# Substitutions in a nanobody designed against a ComF family protein

The target is a ComF family protein from a Chloroflexota bacterium.

Target sequence: MRPAGSPADRFLGSDSGTVIGEHLVLAMAALEYEGALRRAMQRLKYGGAARLAGPLAIAALPVLARLLQVSGPAPLVPVPLHPHRLRARGYNQAQLLASALAHGAGLRSLDLLVRTHATERQHRLSRVARLHNLRDAFSMAAEARPPPVVIVVDDILTTSATLEACAGVLRSAGVDRVYGFAIAREV

Starting nanobody binder, numbered sequentially along the chain: EVQLVESGGGLVQPGGSLRLSCAASGRTDSISVMAWFRQAPGQEREFVAGILIKLGVTLYADSVRGRFTNSRDNSKNTLYLQMNSLRAEDTAVYYCAAETASYTTSTNAGDLFDYWGQGTLVTVSS

Predicted structure:
């Protein structure tokens, strides 16, 4: 049995002994990815239920507030969706969640990152090759001017690899501290 | 448009106290965050304390937690920073900042906050 602890106590990386990525200071996830939450997140991601972003963000705000105690006030930066999937889906779920979180917290949401165009054959790569391609998967949006601190937002945190790749791009562009936040964590 | 005016800086001995004020005017009902930053000579500007108005949450940098208290007057558009147990490393120009957050997507990040005061100098010296 997995008793429900506070979502704010779940870190992928921190000074508490959890490995943190090279560029990412730490990341938090608000909720465990299971049951009804898993179904809602899947509907948001694959089922066209864009209106779920608001309720999901509201549920996550207490944990975002705890992250902000560590980071200070900072704008939210959504993980970008591949351009082909954005056109096919009609929205980026991470952007909808970041916008809803920003609205609830009174912060800005900034589209500082873009997904570099990748071939559809990336799913055939080995695990090692996939990790290297992920490092090249993101870049700064044209003419973006990043602030010194940001919080990168994704819908589900499976590993830190995506957030770490985004953080690397942001750090190379001059951001001093990059934090991560997701609505849900996959165990 | 928002204007911010800080006051209350000065010279104080280590262990002493000082209270900073930041008066906001203009379109203040759109303000979503108010915060204090400080900048010591040769250092980057750093976050000190802030209030997220929509969430009703007060944030503090670790370096000041327990010593500084950030508060907002309900009847005024004034942010206060009560600074106790002051140390030499608290010497800096203290800036008030305010955000009228945009919920739309944007690549224009620039500064962390849209509006800044002129700053008020705090010197902690024996």
């Amino acid at each position: 049995m997995r008793p429900a602890g506070s979502p704010a106590d779940r870190f992928l990386g921190s000074d508490s002994g959890t490995v943190i990525g090279e560029h990412l200071v730490l990341a938090m996830a608000a909720l465990e990815y299971e049951g009804a939450l898993r179904r809602a997140m899947q509907r948001l991601k694959y089922g066209g239920a864009a209106r779920l972003a608001g309720p999901l963000a509201i549920a996550a705000l207490p944990v975002l507030a705890r992250l902000l105690q560590v980071s200070g006030p900072a704008p939210l930066v959504p993980v970008p969706l591949h351009p082909h999937r954005l056109r096919a889906r009609g929205y980026n779920q991470a952007q909808l969640l970041a916008s809803a979180l920003a609205h609830g917290a009174g912060l800005r949401s900034l589209d500082l990152l873009v997904r570099t165009h990748a071939t559809e054959r990336q799913h055939r790569l080995s695990r090692v090759a996939r990790l290297h391609n992920l490092r090249d998967a993101f870049s700064m949006a044209a003419e973006a001017r990043p602030p010194p601190v940001v919080i990168v937002v994704d819908d589900i945190l499976t590993t830190s690899a995506t957030l770490e790749a985004c953080a690397g791009v942001l750090r190379s562009a001059g951001v001093d501290r990059v934090y991560g936040f997701a609505i849900a964590r996959e165990v | 448009e928002v204007q911010l005016v800080e006051s209350g800086g000065g010279l104080v001995q280590p262990g002493g106290s000082l209270r900073l004020s930041c008066a906001a005017s203009g379109r203040t009902d759109s303000i979503s965050v108010m915060a204090w930053f400080r900048q010591a000579p040769g250092q980057e500007r750093e976050f000190v304390a802030g209030i997220l108005i929509k969430l009703g949450v007060t944030l503090y940098a670790d370096s000041v937690r327990g010593r500084f208290t950030n508060s907002r007057d309900n009847s005024k558009n004034t942010l206060y920073l009560q600074m106790n147990s002051l140390r030499a490393e608290d010497t800096a120009v203290y800036y008030c900042a305010a955000e009228t957050a945009s919920y739309t997507t944007s690549t224009n990040a620039g500064d962390l906050f849209d509006y800044w005061g002129q700053g008020t100098l705090v010197t902690v010296s024996s």

All structures and effects on binding described here come from computation rather than experiment.

## 1. Y103L and T107V

In the starting binder, CDR3 residue Y103 grazes target S99, H103 and L107, while T107 rests against target D111. With Y103L and T107V, the predicted affinity for the target falls sharply. The variant has no reliably modelled binding position. Both substitutions remove a hydroxyl group and one removes an aromatic ring, but their effects cannot be separated.

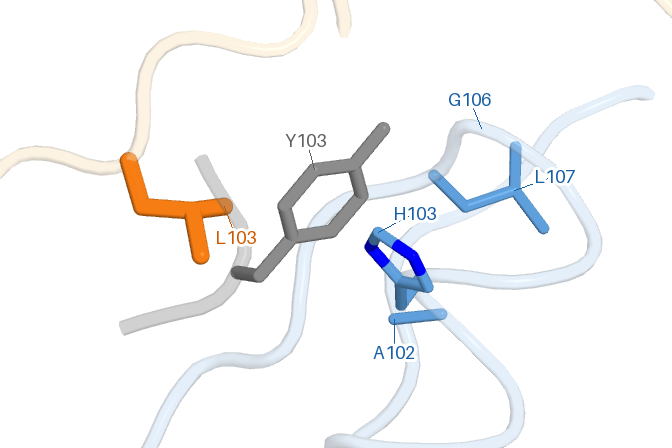
Y103L on the parent pose near target H103 and L107, with the old side chain gray, the new one orange and target residues blue. The close-ups each come from a single predicted structure, whose polar contacts are dashed; the discussion ignores those that don't recur across predictions.

## 2. K54G and S106L

K54 in CDR2 hydrogen-bonds to the backbone and side chain of target H103, and S106 in CDR3 pairs backbone to backbone with target D111. Our calculations indicate that K54G with S106L strongly disfavors complex formation. New contacts cannot be assigned with confidence. Glycine cannot replace the lysine's side-chain hydrogen bonds, and leucine may crowd the backbone pairing.

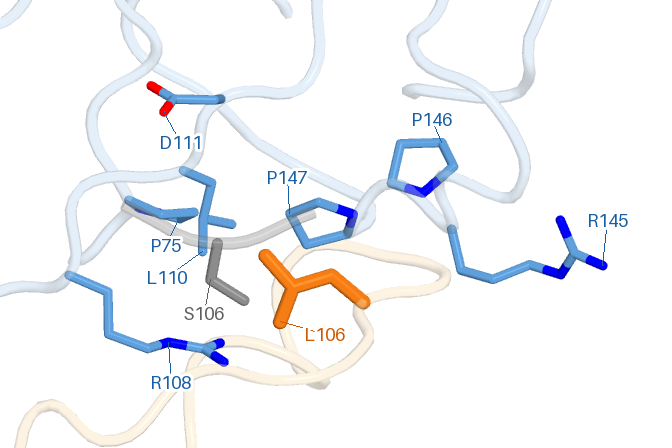
S106L, overlaid on the parent pose, with target R108, L110, D111 and R145.

## 3. L52V and D111Q

L52 in CDR2 lies against target L68, and the backbone of binder D111 in CDR3 hydrogen-bonds to target R108. For the L52V/D111Q variant, we expect binding to be much weaker than that of the parent sequence. No dependable complex emerges. Valine may be too short to reach target L68, or losing the aspartate's charge may unsettle CDR3.

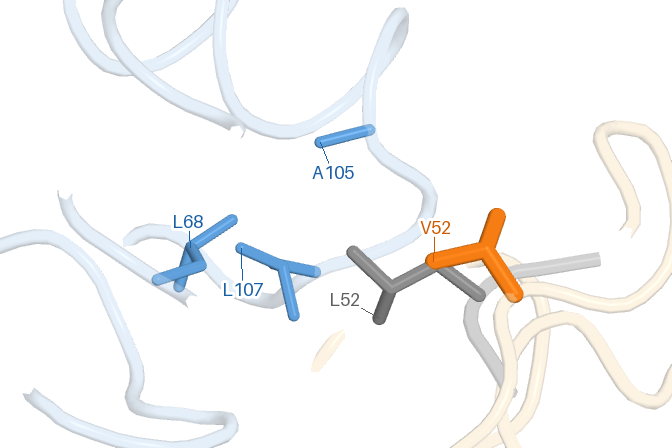
L52V, overlaid on the parent pose, with target L68, A105 and L107.

## 4. L55I and S106L

L55 in CDR2 contacts target A105, while binder S106 makes its backbone hydrogen bond with target D111. With L55I and S106L, computed affinity drops steeply, and the binder's placement becomes uncertain. Both variants containing S106L fare badly, which suggests limited room there, although neither tests it alone.

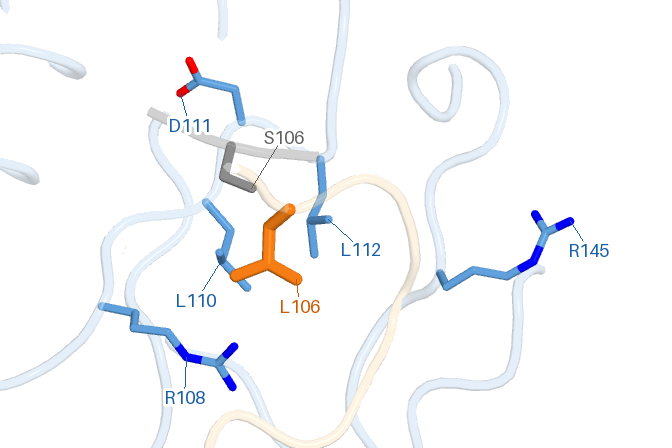
S106L, overlaid on the parent pose, with target L110, D111 and L112.

## 5. K54H, V57H and A101Q

In CDR2, K54 hydrogen-bonds to target H103 and V57 lightly contacts target A65 and Q69. A101 in CDR3 has no consistent partner. Our calculations indicate that K54H, V57H and A101Q together strongly disfavor complex formation. The modelled pose is unreliable, but the shorter, stiffer histidine may be unable to reproduce the lysine's hydrogen bonds.

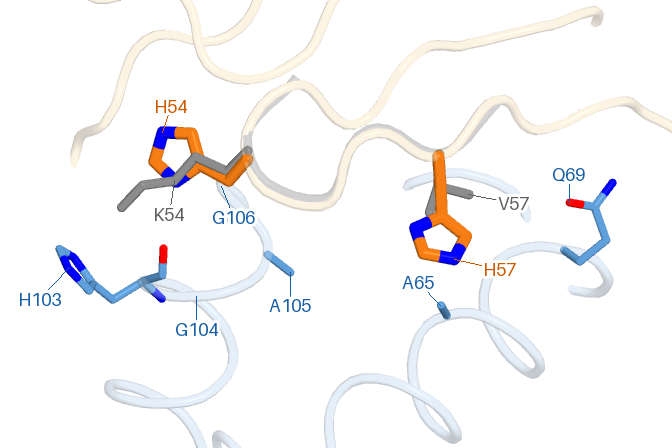
K54H and V57H with target A65, Q69, H103 and A105.

## 6. L59N and A101P

L59 in CDR2 nestles against target L68, Q69, G72 and P73, whereas binder A101 makes no lasting contact. For the L59N/A101P variant, we expect binding roughly on par with the parent sequence, which remains the starting design.

Binder N59 keeps the contact with target G72 and hydrogen-bonds to the backbone of target Q69, while P101 finds no steady partner. Binder V33 and L52 gain packing against target P73, and L52 also against target L107. The backbone hydrogen bonds of binder T58 and G110 are lost, as is the contact of binder L112 with target P148. These gains and losses plausibly cancel.

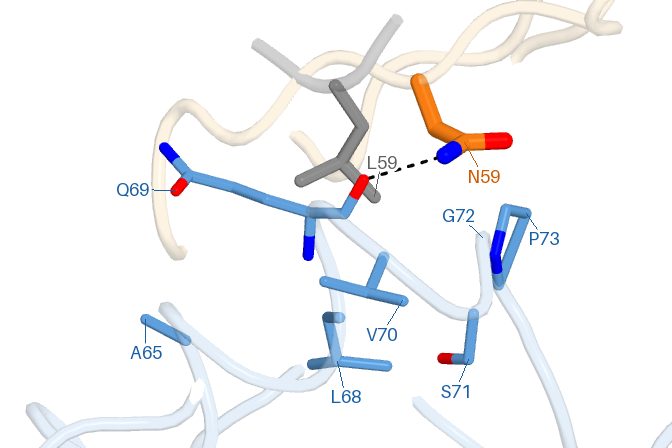
L59N with target L68, Q69, G72 and P73.

## 7. V33E, A101L and Y103Q

V33 in CDR1 brushes target P73, G106 and L107. Binder A101 has no regular partner, and Y103 only skims the area around target H103. With V33E, A101L and Y103Q, predicted affinity falls greatly, leaving no trustworthy pose. One possible cause is the cost of burying a glutamate beside a largely nonpolar patch.

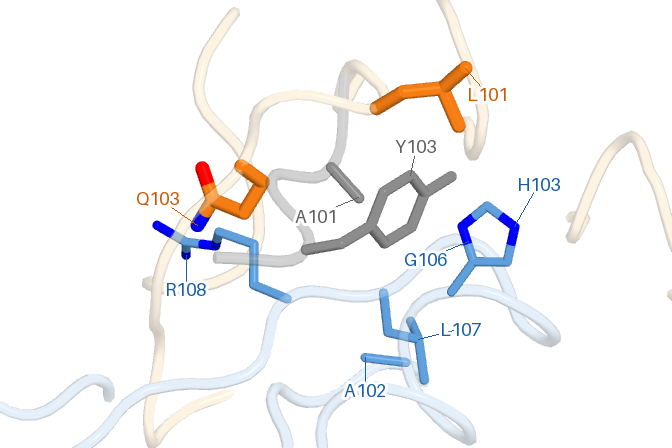
Y103Q and A101L, overlaid on the parent pose, with target H103, L107 and R108.

## 8. L55H and T105G

Binder L55 sits against target A105, and T105 in CDR3 makes marginal contact with target Q95, S109 and D111. Our calculations indicate that L55H with T105G heavily disfavors complex formation. The new interface is unresolved. Polar histidine may suit the target alanine poorly, and glycine may loosen CDR3.

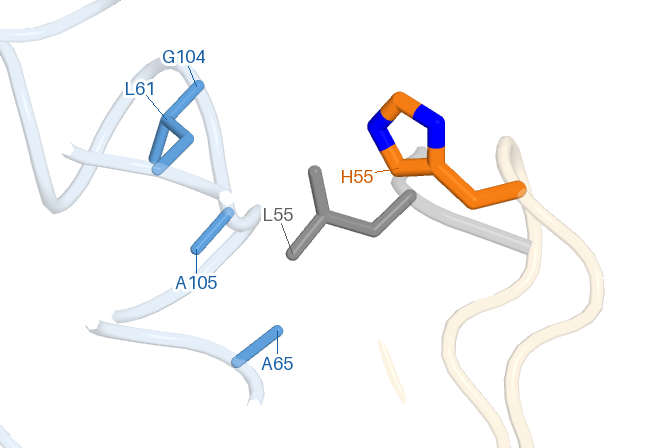
L55H, overlaid on the parent pose, with target L61, A65 and A105.

## 9. T107K

Binder T107 leans on target D111. For the T107K variant, we expect binding to be far weaker than that of the parent sequence. This substitution alone is enough to leave the binder without a credible modelled position. Although lysine could in principle pair with the target aspartate, the site may not accommodate a long, charged side chain.

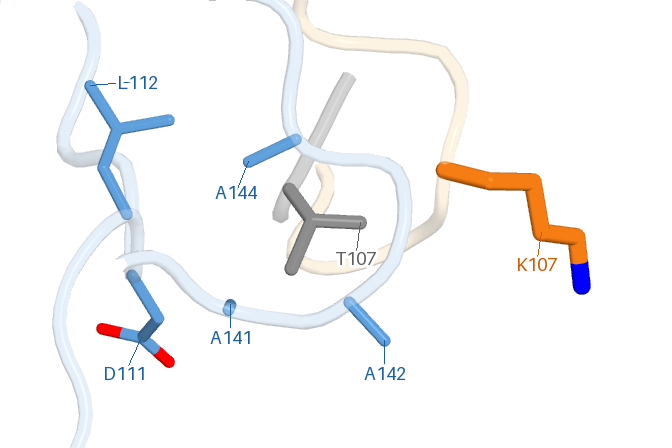
T107K, overlaid on the parent pose, with target D111, L112, A141 and A142.

## 10. Y103V, T105R and T107R

Binder Y103 and T105 make glancing contacts around target H103 and S109, respectively, and T107 abuts target D111. With Y103V, T105R and T107R, modelled affinity declines sharply, and no pose is well supported. Arginine at position 107 may share the difficulty of lysine, though the other substitutions could contribute.

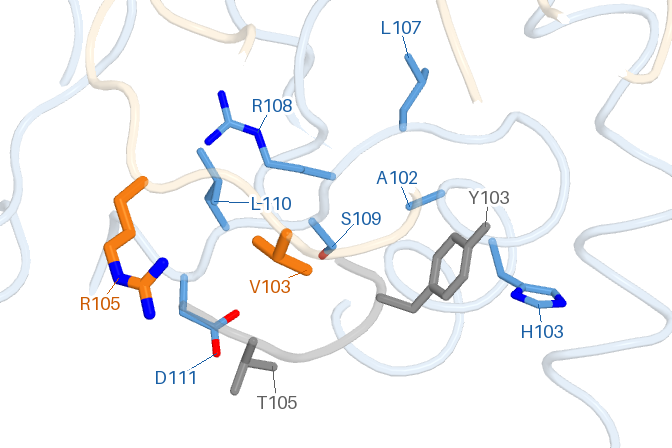
Y103V and T105R, overlaid on the parent pose, with target H103, L107, S109 and D111.

## 11. E99F, A101S and D111H

E99 in CDR3 lies against target R108 and forms a salt bridge with it. Binder D111 engages the same arginine through its backbone, and A101 has no stable contact. Our calculations indicate that E99F, A101S and D111H together strongly disfavor complex formation. With no reliable structure, the cause is open: two bulky rings may distort CDR3, or removing both acidic groups near target R108 may be costly.

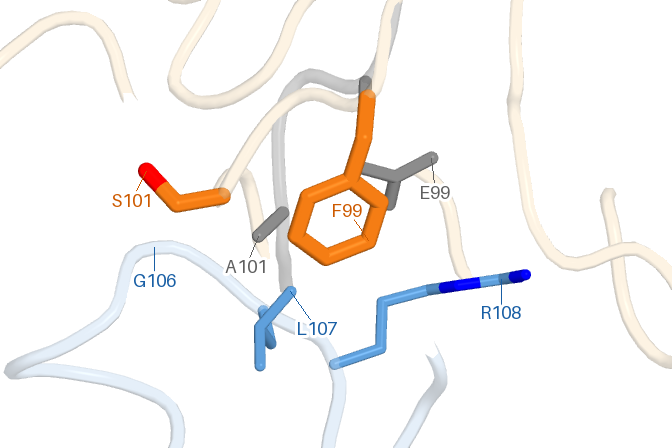
E99F and A101S, overlaid on the parent pose, with target G106, L107 and R108.

## 12. K54L, L59Y and E99D

Binder K54 hydrogen-bonds to target H103, L59 covers the target patch from L68 to P73, and E99 pairs with target R108. For the K54L/L59Y/E99D variant, we expect much weaker binding than for the parent sequence. Its contacts cannot be established. Tyrosine may be too large for the patch, and every variant lacking K54 fares poorly, although always alongside other substitutions.

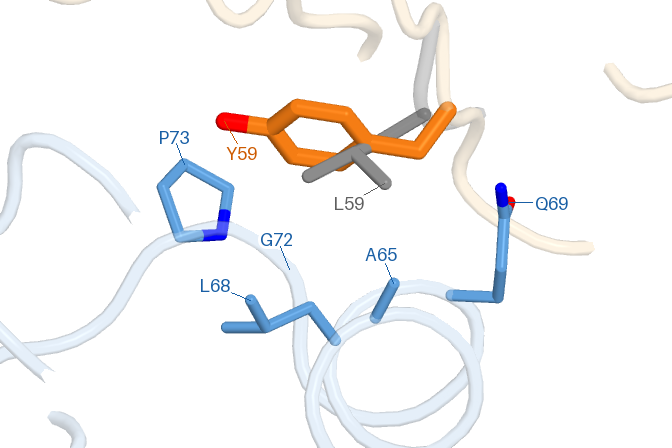
L59Y, overlaid on the parent pose, with target L68, Q69, G72 and P73.

## 13. V57L, T107P and A109G

Binder V57 just reaches target A65 and Q69, and T107 contacts target D111. A109 in CDR3 fits against target L110 and P147 and shares a backbone hydrogen bond with target R145. With V57L, T107P and A109G, predicted affinity rises, and this variant becomes the parent sequence.

The longer L57 now packs against target A65, while P107 and G109 make only light contacts, including with target L112 and R145. Binder L112 trades target P147 and P148 for A74 and P75, and binder S106 loses its backbone bond to target D111. Better nonpolar contact with the helix or a reshaped CDR3 could explain the gain, but no substitution is isolated.

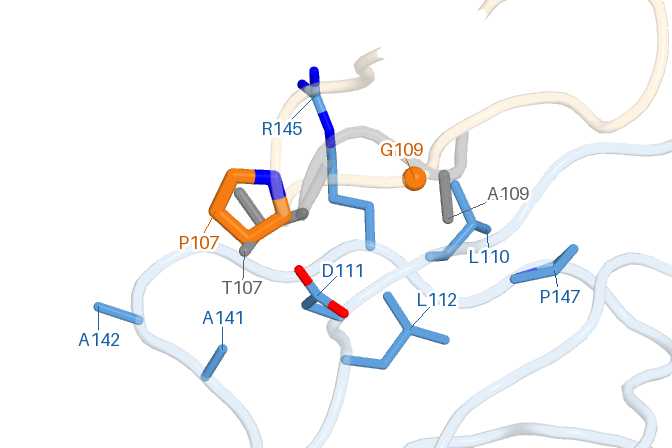
T107P and A109G with target L110, D111, L112, R145 and P147.

## 14. L55Y and P107M

Binder L55 rests on target A105, and P107 sits loosely beside target D111, L112 and the stretch from A141 to R145. Our calculations indicate that L55Y with P107M strongly disfavors complex formation, so neither is kept.

The binder shifts, leaving Y55 grazing target P62 and A65, and M107 grazing target R39. Binder G110 loses its backbone bond to target R145, and binder L112 leaves target A74. The larger side chains may not fit the previous arrangement.

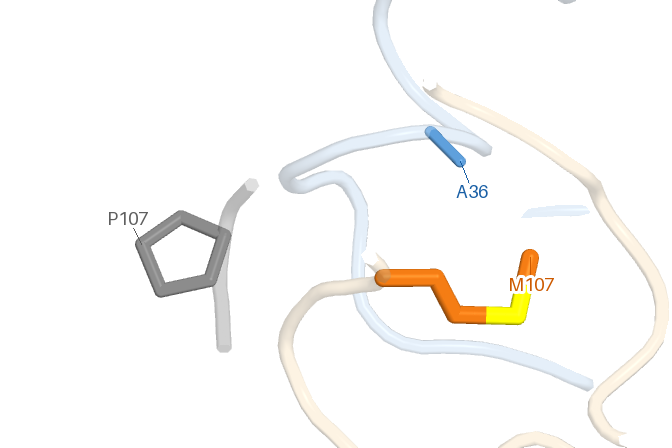
P107M with target A36, the parent binder overlaid on the variant's pose.

## 15. T58N

T58 in CDR2 hydrogen-bonds through its backbone to target Q69. For the T58N variant, we expect stronger binding than for the parent sequence, and the substitution is carried forward.

N58 itself scarcely contacts target Q69. In CDR3, S106 and G109 gain backbone bonds to target D111 and R145, respectively, while binder L112 loses its packing with target A74. The local contacts do not explain the improvement, which may be indirect.

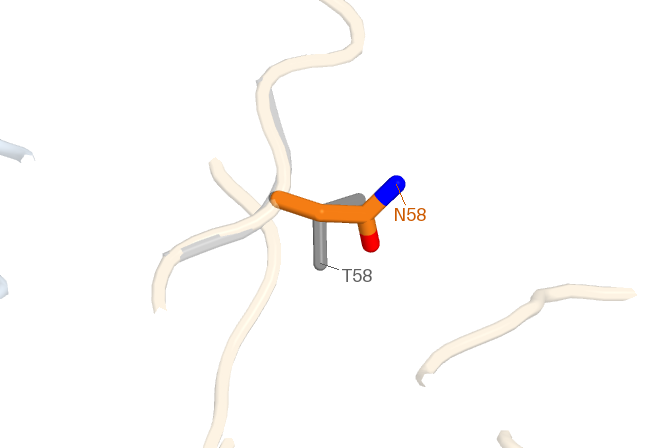
T58N in the binder, with no target residue near enough to be drawn.

## 16. E99L and T100V

Binder E99 forms its salt bridge with target R108, which the neighboring T100 only brushes. With E99L and T100V, computed affinity rises, and both substitutions are retained.

Binder L99 and A101 now pack against target L107, and the V100 backbone hydrogen-bonds to target R108. Binder L112 gains contact with target P73 and A74, while binder L52, S102 and T105 lose packing with target L107, R108 and Q95, respectively. The new nonpolar contacts and backbone bond may outweigh the lost salt bridge, though neither substitution can be credited alone.

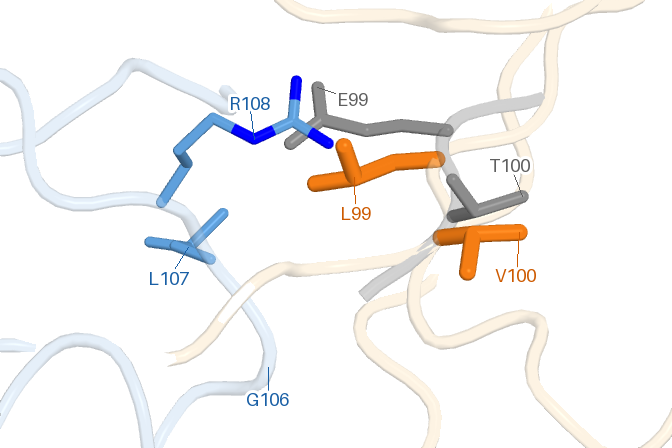
E99L and T100V with target G106, L107 and R108.

## Final design and target preferences

The best design is variant 16, which carries V57L, T58N, E99L, T100V, T107P and A109G. Its interface is modelled with confidence, and its predicted binding is far stronger than that of the starting design.

Final sequence: EVQLVESGGGLVQPGGSLRLSCAASGRTDSISVMAWFRQAPGQEREFVAGILIKLGLNLYADSVRGRFTNSRDNSKNTLYLQMNSLRAEDTAVYYCAALVASYTTSPNGGDLFDYWGQGTLVTVSS

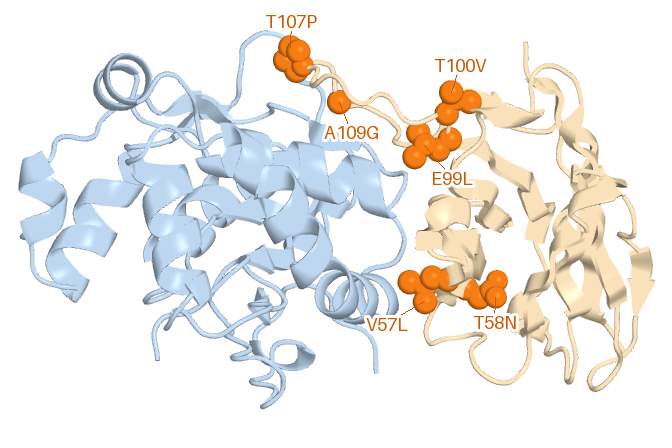
The final complex, with the target pale blue, the binder pale orange and side chains that differ from the start as orange spheres.

The predictions favor medium-sized nonpolar side chains against the target's helices and adjoining loops. In CDR2, L55 meets target A105, L57 meets target A65 and Q69, and L59 covers target L68, Q69, G72 and P73, although asparagine is tolerated at position 59 alongside A101P. Binder F47, L112 and F113 gather around target P73, and binder L99 and A101 cover target L107. Asparagine is preferred to threonine at binder position 58, despite little direct contact.

The favored polar contacts mostly involve backbone atoms. Binder S32, K54, R65 and G110 hydrogen-bond to the target backbone at G106, H103, Q69 and R145, respectively. Target R108 is held by the backbones of binder V100 and L112 and by a salt bridge with binder D114, so position 99 need not be acidic.

The predictions argue most directly against lysine at binder position 107, and probably against other long side chains there. Less certainly, because these substitutions come only in combinations, they favor keeping binder K54, L55, Y103 and D111, and avoiding leucine at 106, glutamate at 33 and aromatic rings at 59 and 99.